Antibody Fv design against a Methanomicrobiales RNA-binding protein

Target, an RNA-binding protein from Methanomicrobiales: MEKKKKMSDTAYHELKPTIWIGKHGVTDTIIDEIRLQVKTRDAIKIKWLSSIEINPQSIVKDSGTTLLQIRGRTMVIKKKENK

Starting Fv, heavy chain (HC) and light chain (LC): VH: QVQLQESGPGLVAPSQSLSITCTVSGFSLTRSNVNWVRQPPGKGLEWLGMIYSSGDTDYNSALKSRLSISKDNSKSQVFLKMNSLHTDDTARYYCARQRFRSFDYWGQGTTVTVSS VL: DIVLTQSPASLSASVGETVTITCRASGNLDYVLAWYQQKQGKSPQLLVYYADRLADGVPSRFSGSGSGTQYSLKINSLQPDDFGSYYCQHSLDTSTFGGGTKLEIK

Modelled complex:
Amino acid sequence: MEKKKKMSDTAYHELKPTIWIGKHGVTDTIIDEIRLQVKTRDAIKIKWLSSIEINPQSIVKDSGTTLLQIRGRTMVIKKKENK
Amino acid sequence: QVQLQESGPGLVAPSQSLSITCTVSGFSLTRSNVNWVRQPPGKGLEWLGMIYSSGDTDYNSALKSRLSISKDNSKSQVFLKMNSLHTDDTARYYCARQRFRSFDYWGQGTTVTVSS
Amino acid sequence: DIVLTQSPASLSASVGETVTITCRASGNLDYVLAWYQQKQGKSPQLLVYYADRLADGVPSRFSGSGSGTQYSLKINSLQPDDFGSYYCQHSLDTSTFGGGTKLEIK
Repeated sequence: MEKKKKMSDTAYHELKPTIWIGKHGVTDTIIDEIRLQVKTRDAIKIKWLSSIEINPQSIVKDSGTTLLQIRGRTMVIKKKENK
Repeated sequence: QVQLQESGPGLVAPSQSLSITCTVSGFSLTRSNVNWVRQPPGKGLEWLGMIYSSGDTDYNSALKSRLSISKDNSKSQVFLKMNSLHTDDTARYYCARQRFRSFDYWGQGTTVTVSS
Repeated sequence: DIVLTQSPASLSASVGETVTITCRASGNLDYVLAWYQQKQGKSPQLLVYYADRLADGVPSRFSGSGSGTQYSLKINSLQPDDFGSYYCQHSLDTSTFGGGTKLEIK
């Protein structure tokens, strides 16, 4: 926890996307990539193609994360608090 | 330990078909994407195509009419088939695992020579 | 289709120097850019993914940067082991490689 940076809403704009959802949608490989990244980062940004629909609530449920922001075709999530 | 290993025919005649098998270990094909890349002697890397964990595929548009990628999840094998070979298809052929929109593990590659 | 143009195509440098290799894209990559090192006779090895993230085990003297259509790989304090070929790559649903940069000892 002390190594992870706490983020404000303003700081989310500055995050680079590091999970990309392509034309095949949200797959098990995408969920696995999210789980790996949140082990070492306080928050991550996900981006997806305009031609697909995704369900942000399903993503956070399946990856065990918390939704922080949705804006356009991006969402910001973090590892669930605590522990 | 993640490993990928290619096995192919070595020498193939023009107009014939190429079949290469990628055998993987240390990860499951049901949860990973695998890509094929080739490298002609002394030249750069050329992406050929990929197979998703779901079994869906995407191909290099310039080669799509000649390529087929398939897999057998239970045997941990991915297959590349290329039809109508030319001498220009002479290359080292690699398979690679995809993660984070990059290829984190590669096989050693197998050389295929297309010659009469 | 995205086209990646690497420059320079070849580069000579001495041990201890700092070099920069550039990759230019025909369209916005949104940081989806990887770098690979390939030593002669060996398979490529991932150095950098998502423009600036080092792969496991890669020395910190390697760094990636860039945004939009222009990206760079910087190698500080070149070591003998760093000579070889370098490739950039963009991959989303399909993938493309840059033409490569050969880094040779001066």

The target site includes a helical stretch from D28 to Q37, strand residues W20, I21 and K47, and loop residues such as K16, P17, G22, K23, H24, R41 and L49. Numbering is sequential along each chain; binder residues are marked HC or LC, and unmarked residues are the target's. All structures and binding outcomes here are computed predictions, with no measurements behind them.

The first candidate is HC R101V/LC Y31W. HC R101, in CDR-H3, lies against W20 and hydrogen bonds to its backbone, while LC Y31, in CDR-L1, rests on K16 and P17. Predicted binding is far weaker than for the starting design, and the model cannot place the variant reliably. Valine cannot make that side-chain hydrogen bond and tryptophan needs more room than tyrosine, so either change could be responsible.

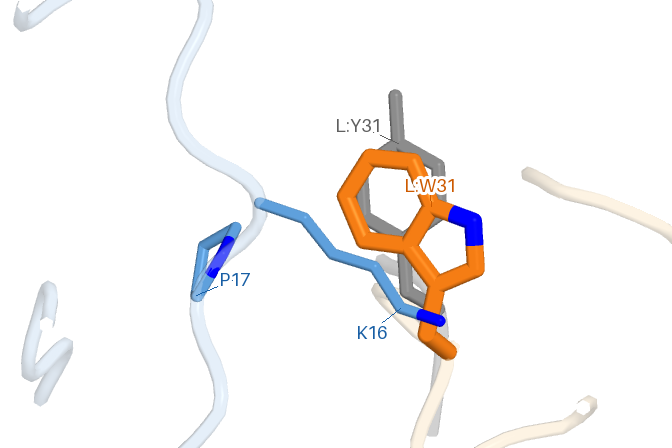
LC Y31W beside target K16 and P17, with the old side chain gray, the new one orange and target residues blue. The close-ups each come from a single predicted structure, whose polar contacts are dashed; the text counts only contacts that most of the models share.

HC S53T/LC Y31V alters a CDR-H2 serine that only grazes T29, along with the tyrosine over K16 and P17. The interface is likely much worse than the starting one, and no dependable pose emerges. Valine probably cannot cover the proline as an aromatic ring does, although the added methyl at HC 53 may also matter.

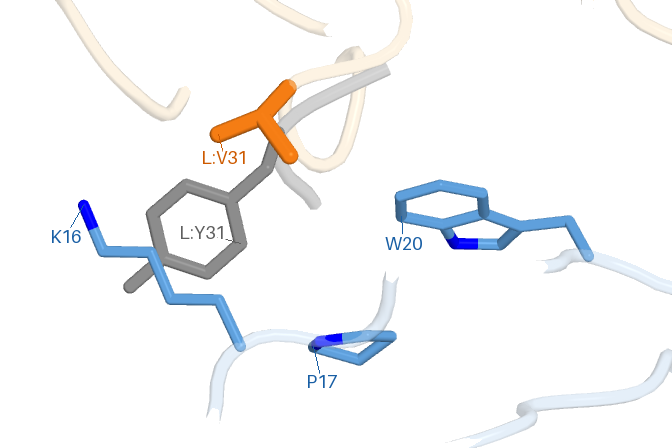
LC Y31V with target K16, P17 and W20.

In HC F100Y/LC L92F, both changes enlarge hydrophobic residues. HC F100 in CDR-H3 sits against E33, L36 and Q37, with its backbone hydrogen bonded to E33, and LC L92 in CDR-L3 touches W20 and L49. With these changes in place, predicted binding falls steeply and the pose becomes uncertain. One or both spots may lack room for a larger side chain.

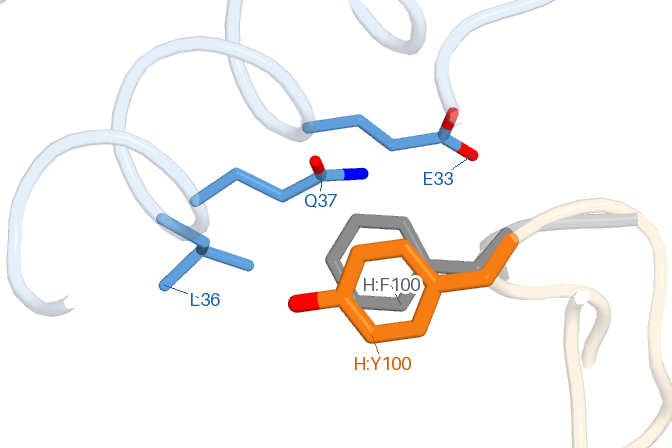
HC F100Y, laid onto the earlier design's pose, with target E33, L36 and Q37.

HC F100S on its own replaces the ring lying along the helix with a small polar group. Predicted association is strongly disfavored relative to the starting design, with no trustworthy pose. Serine keeps the backbone atoms that bond to E33, so the loss suggests that the ring's fit against L36 and its neighbors is what counts.

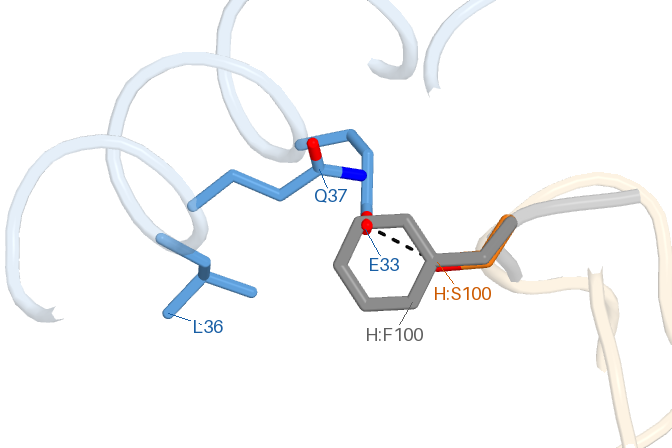
HC F100S with target E33, L36 and Q37.

The next candidate is HC Y52T/R99F. HC Y52 in CDR-H2 leans on H24, and HC R99 in CDR-H3 leans on L36. The variant roughly keeps its predicted affinity and is not carried forward. The threonine still meets H24, while the phenylalanine only brushes E33 and L36. Elsewhere, the HC R31 backbone bonds to T29, HC D58 settles against H24 and HC F100 reaches I19, but HC D56 loses its hydrogen bond to H24. These shifts may cancel out.

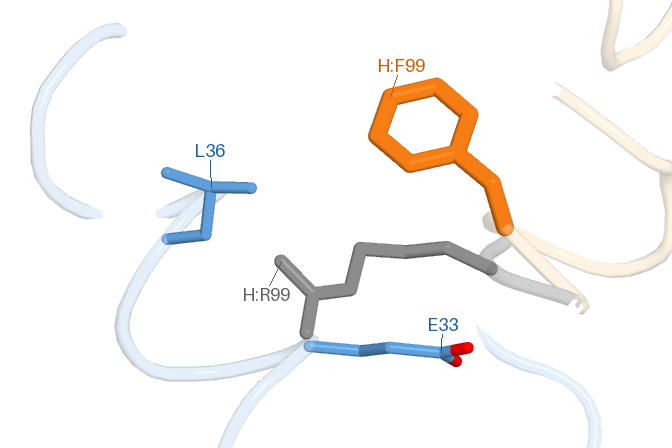
HC R99F with target E33 and L36.

HC F100R puts a long, charged side chain where the ring meets E33, L36 and Q37. Carrying it, the binder is predicted to be severely impaired, and its placement is unresolved. Arginine might in principle pair with E33, but the results at this position suggest a preference for a fully nonpolar ring.

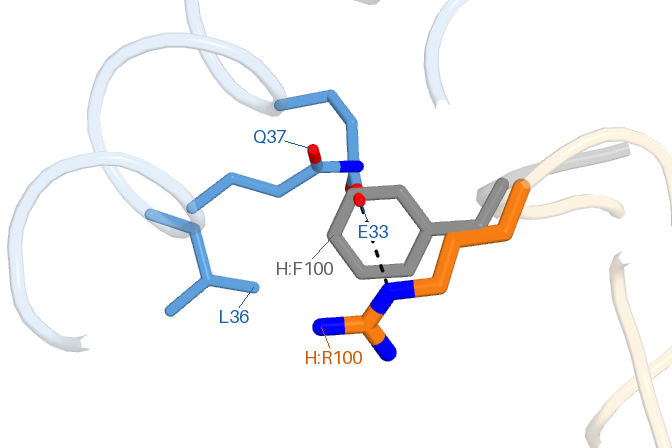
HC F100R with target E33, L36 and Q37.

HC R99Y changes only the arginine that touches L36. Computed binding strength is far below that of the starting design, and no convincing complex forms. Phenylalanine was tolerated here alongside HC Y52T, so the tyrosine hydroxyl may fit poorly, or a ring may need that accompanying change.

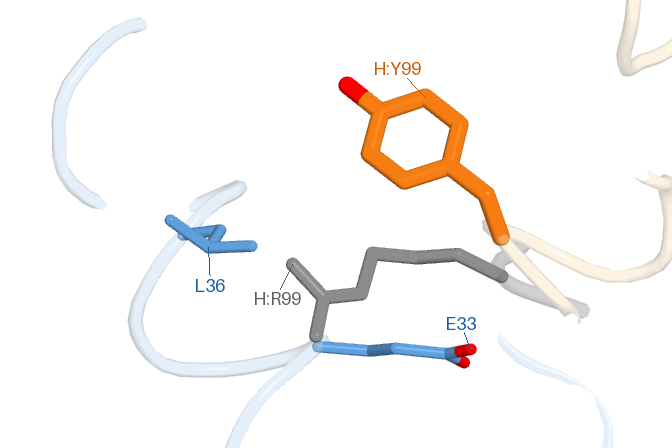
HC R99Y with target E33 and L36.

HC R31Y/LC D93T removes a charge from each chain. HC R31 in CDR-H1 lies against D28 and forms salt bridges with D28 and D32, though it is also near the like-charged R35. LC D93 in CDR-L3 contacts G22 and K23 and hydrogen bonds to the K23 backbone. The modelled interface is much worse, with no reliable pose. Losing the salt bridges is a plausible cause, but the LC change could contribute too.

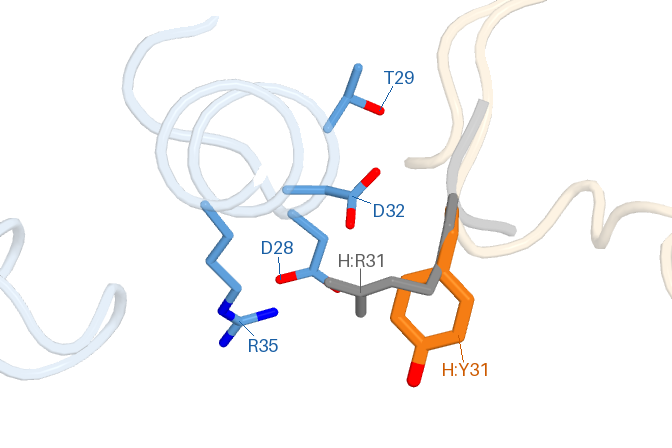
HC R31Y with target D28, T29, D32 and R35.

LC Y50S shortens a CDR-L2 tyrosine that rests on T18 and hydrogen bonds to its backbone. With serine in place, predicted binding rises, and this becomes the best design so far. The serine gives up T18 and touches W20 instead, while LC D30 loses its packing against W20. A smaller residue may let the light chain sit more comfortably around the tryptophan, though the contacts alone do not explain the gain.

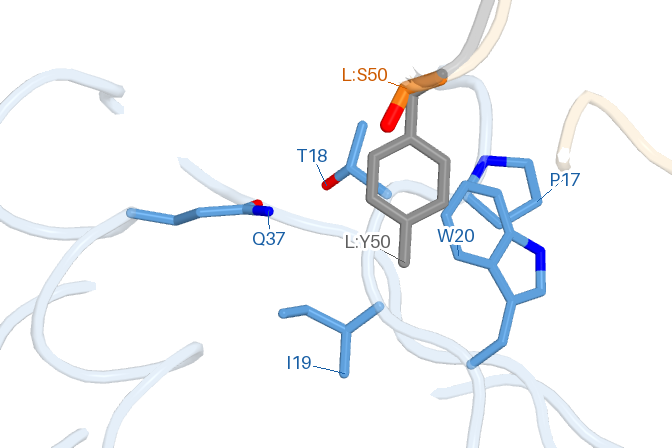
LC Y50S with target P17, T18, I19, W20 and Q37.

On that background, HC Y52N/R99L replaces the tyrosine against H24 and the arginine against L36. Predicted association is favored over the best design so far, and both changes are kept. The asparagine makes only light contact with H24 and T27, as does the leucine with E33 and L36. However, T29 gains hydrogen bonds from HC N33, HC S53 and the HC R31 backbone. The smaller side chains may let the heavy chain settle onto the start of the helix, but neither can be credited alone.

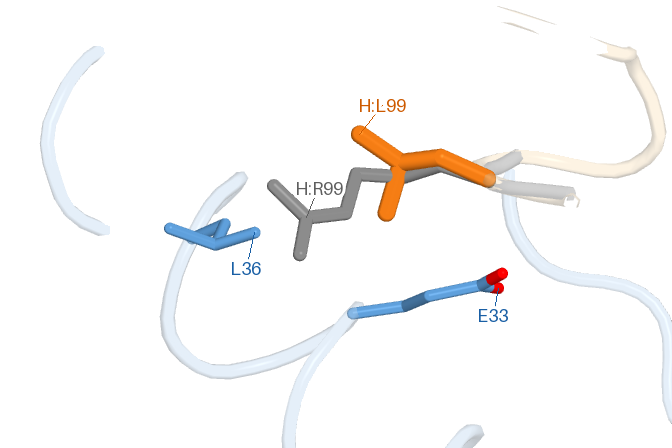
HC R99L with target E33 and L36.

LC Y31Q/V32T makes CDR-L1 more polar, changing the tyrosine on K16 and P17 and the valine on W20. The variant loses predicted affinity against the best design so far and is dropped. The threonine still touches W20, but the glutamine reaches only K16, and the salt bridge from LC D52 to K16 disappears. The tyrosine may both cover the proline and steady the lysine, although the threonine's share of the loss is unknown.

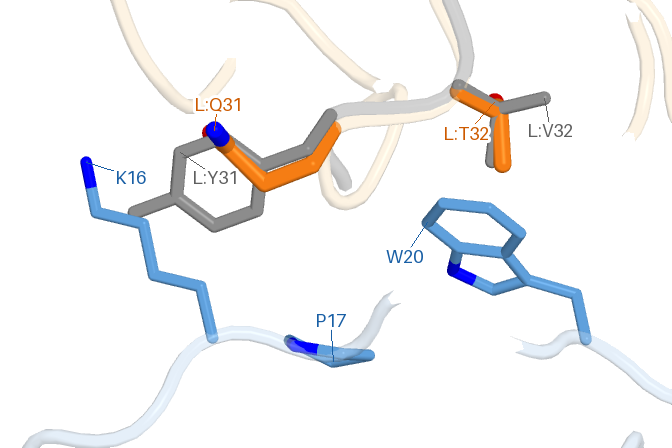
LC Y31Q/V32T with target K16, P17 and W20.

LC R53T replaces a CDR-L2 arginine that sits close to the like-charged R41. Carrying it, the binder is essentially unchanged in predicted binding, so the arginine stays. The threonine hydrogen bonds to R41, which looks like better chemistry, and the contacts do not show why it brings no benefit.

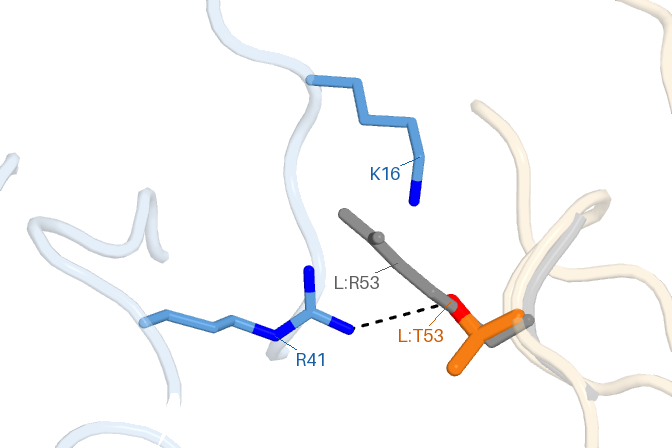
LC R53T with target K16 and R41.

HC T57H/R101M changes a CDR-H2 threonine that skims H24 and the arginine that touches W20 and bonds to its backbone. Predicted binding is far weaker than for the best design so far, and the pair is discarded. The histidine remains marginal, the methionine still lies against W20, and LC D30 regains its packing there, but the arginine's hydrogen bond is gone. Valine at HC 101 could not make that bond either, which points to its importance, though neither change was tried alone.

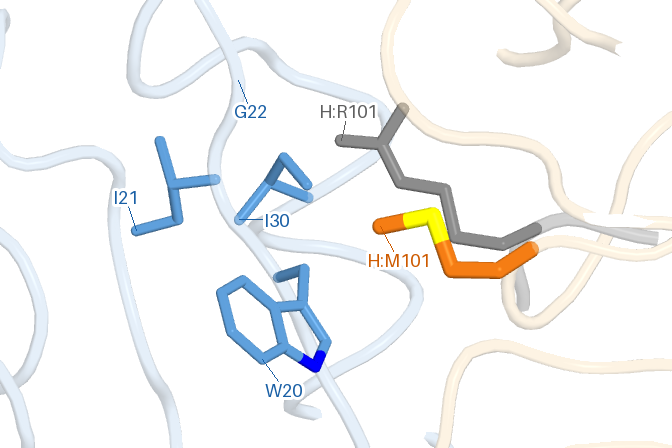
HC R101M with target W20, I21, G22 and I30.

HC S32N enlarges a CDR-H1 serine in faint contact with T29. The interface is likely about equal to that of the best design so far, and the change is not kept. The asparagine is just as peripheral, so the position seems to contribute little with either residue.

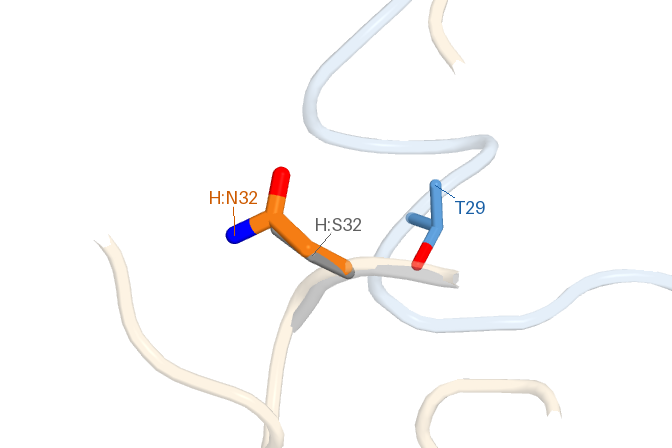
HC S32N with target T29.

HC T30S/N33E also falls in CDR-H1, where HC T30 grazes D28 and HC N33 hydrogen bonds to T29. With both changes in place, predicted binding rises, making this the best design so far. The serine stays marginal at D28 and the glutamate only brushes T29. HC S53 also loses its bond to T29, while LC L92 gains contact with G22. A small shift in docking is possible, but the contacts do not account for the improvement or show which change drives it.

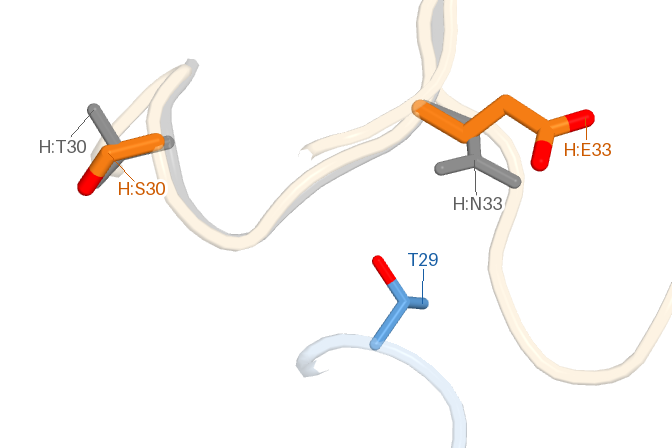
HC T30S/N33E with target T29.

The best design overall carries HC T30S/N33E/Y52N/R99L and LC Y50S. It has a confidently modelled interface and is predicted to bind far better than the starting Fv.

Final sequence: VH: QVQLQESGPGLVAPSQSLSITCTVSGFSLSRSEVNWVRQPPGKGLEWLGMINSSGDTDYNSALKSRLSISKDNSKSQVFLKMNSLHTDDTARYYCARQLFRSFDYWGQGTTVTVSS VL: DIVLTQSPASLSASVGETVTITCRASGNLDYVLAWYQQKQGKSPQLLVYSADRLADGVPSRFSGSGSGTQYSLKINSLQPDDFGSYYCQHSLDTSTFGGGTKLEIK

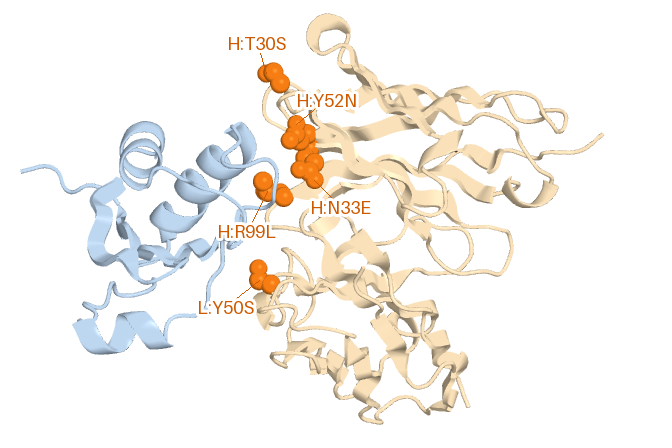
The whole final complex, with the target pale blue, the binder pale orange and side chains that differ from the start as orange spheres.

Against this target, the predictions favor a binder that grips the helix and surrounds W20. The clearest requirement is phenylalanine at HC 100, against E33, L36 and Q37. Evidence from paired changes also favors arginine at HC 101 for the W20 backbone, arginine at HC 31 for D28 and D32, and tyrosine at LC 31 over K16 and P17. Around W20, the favored design has a small serine at LC 50 and aliphatic residues at LC 32 and LC 92. It keeps aspartates at LC 30, LC 52 and HC 58, paired with K47, K16 and K23 respectively, and at LC 93 by the K23 backbone. Asparagine at HC 52 with leucine at HC 99 is favored as a pair, as is serine at HC 30 with glutamate at HC 33.

The predictions argue against small or charged residues at HC 100, tyrosine at HC 99, and nonpolar replacements at HC 101. They also give little reason to chase peripheral hydrogen bonds, since adding one to R41 leaves modelled binding level, and side-chain bonds to T29 can be lost while it improves.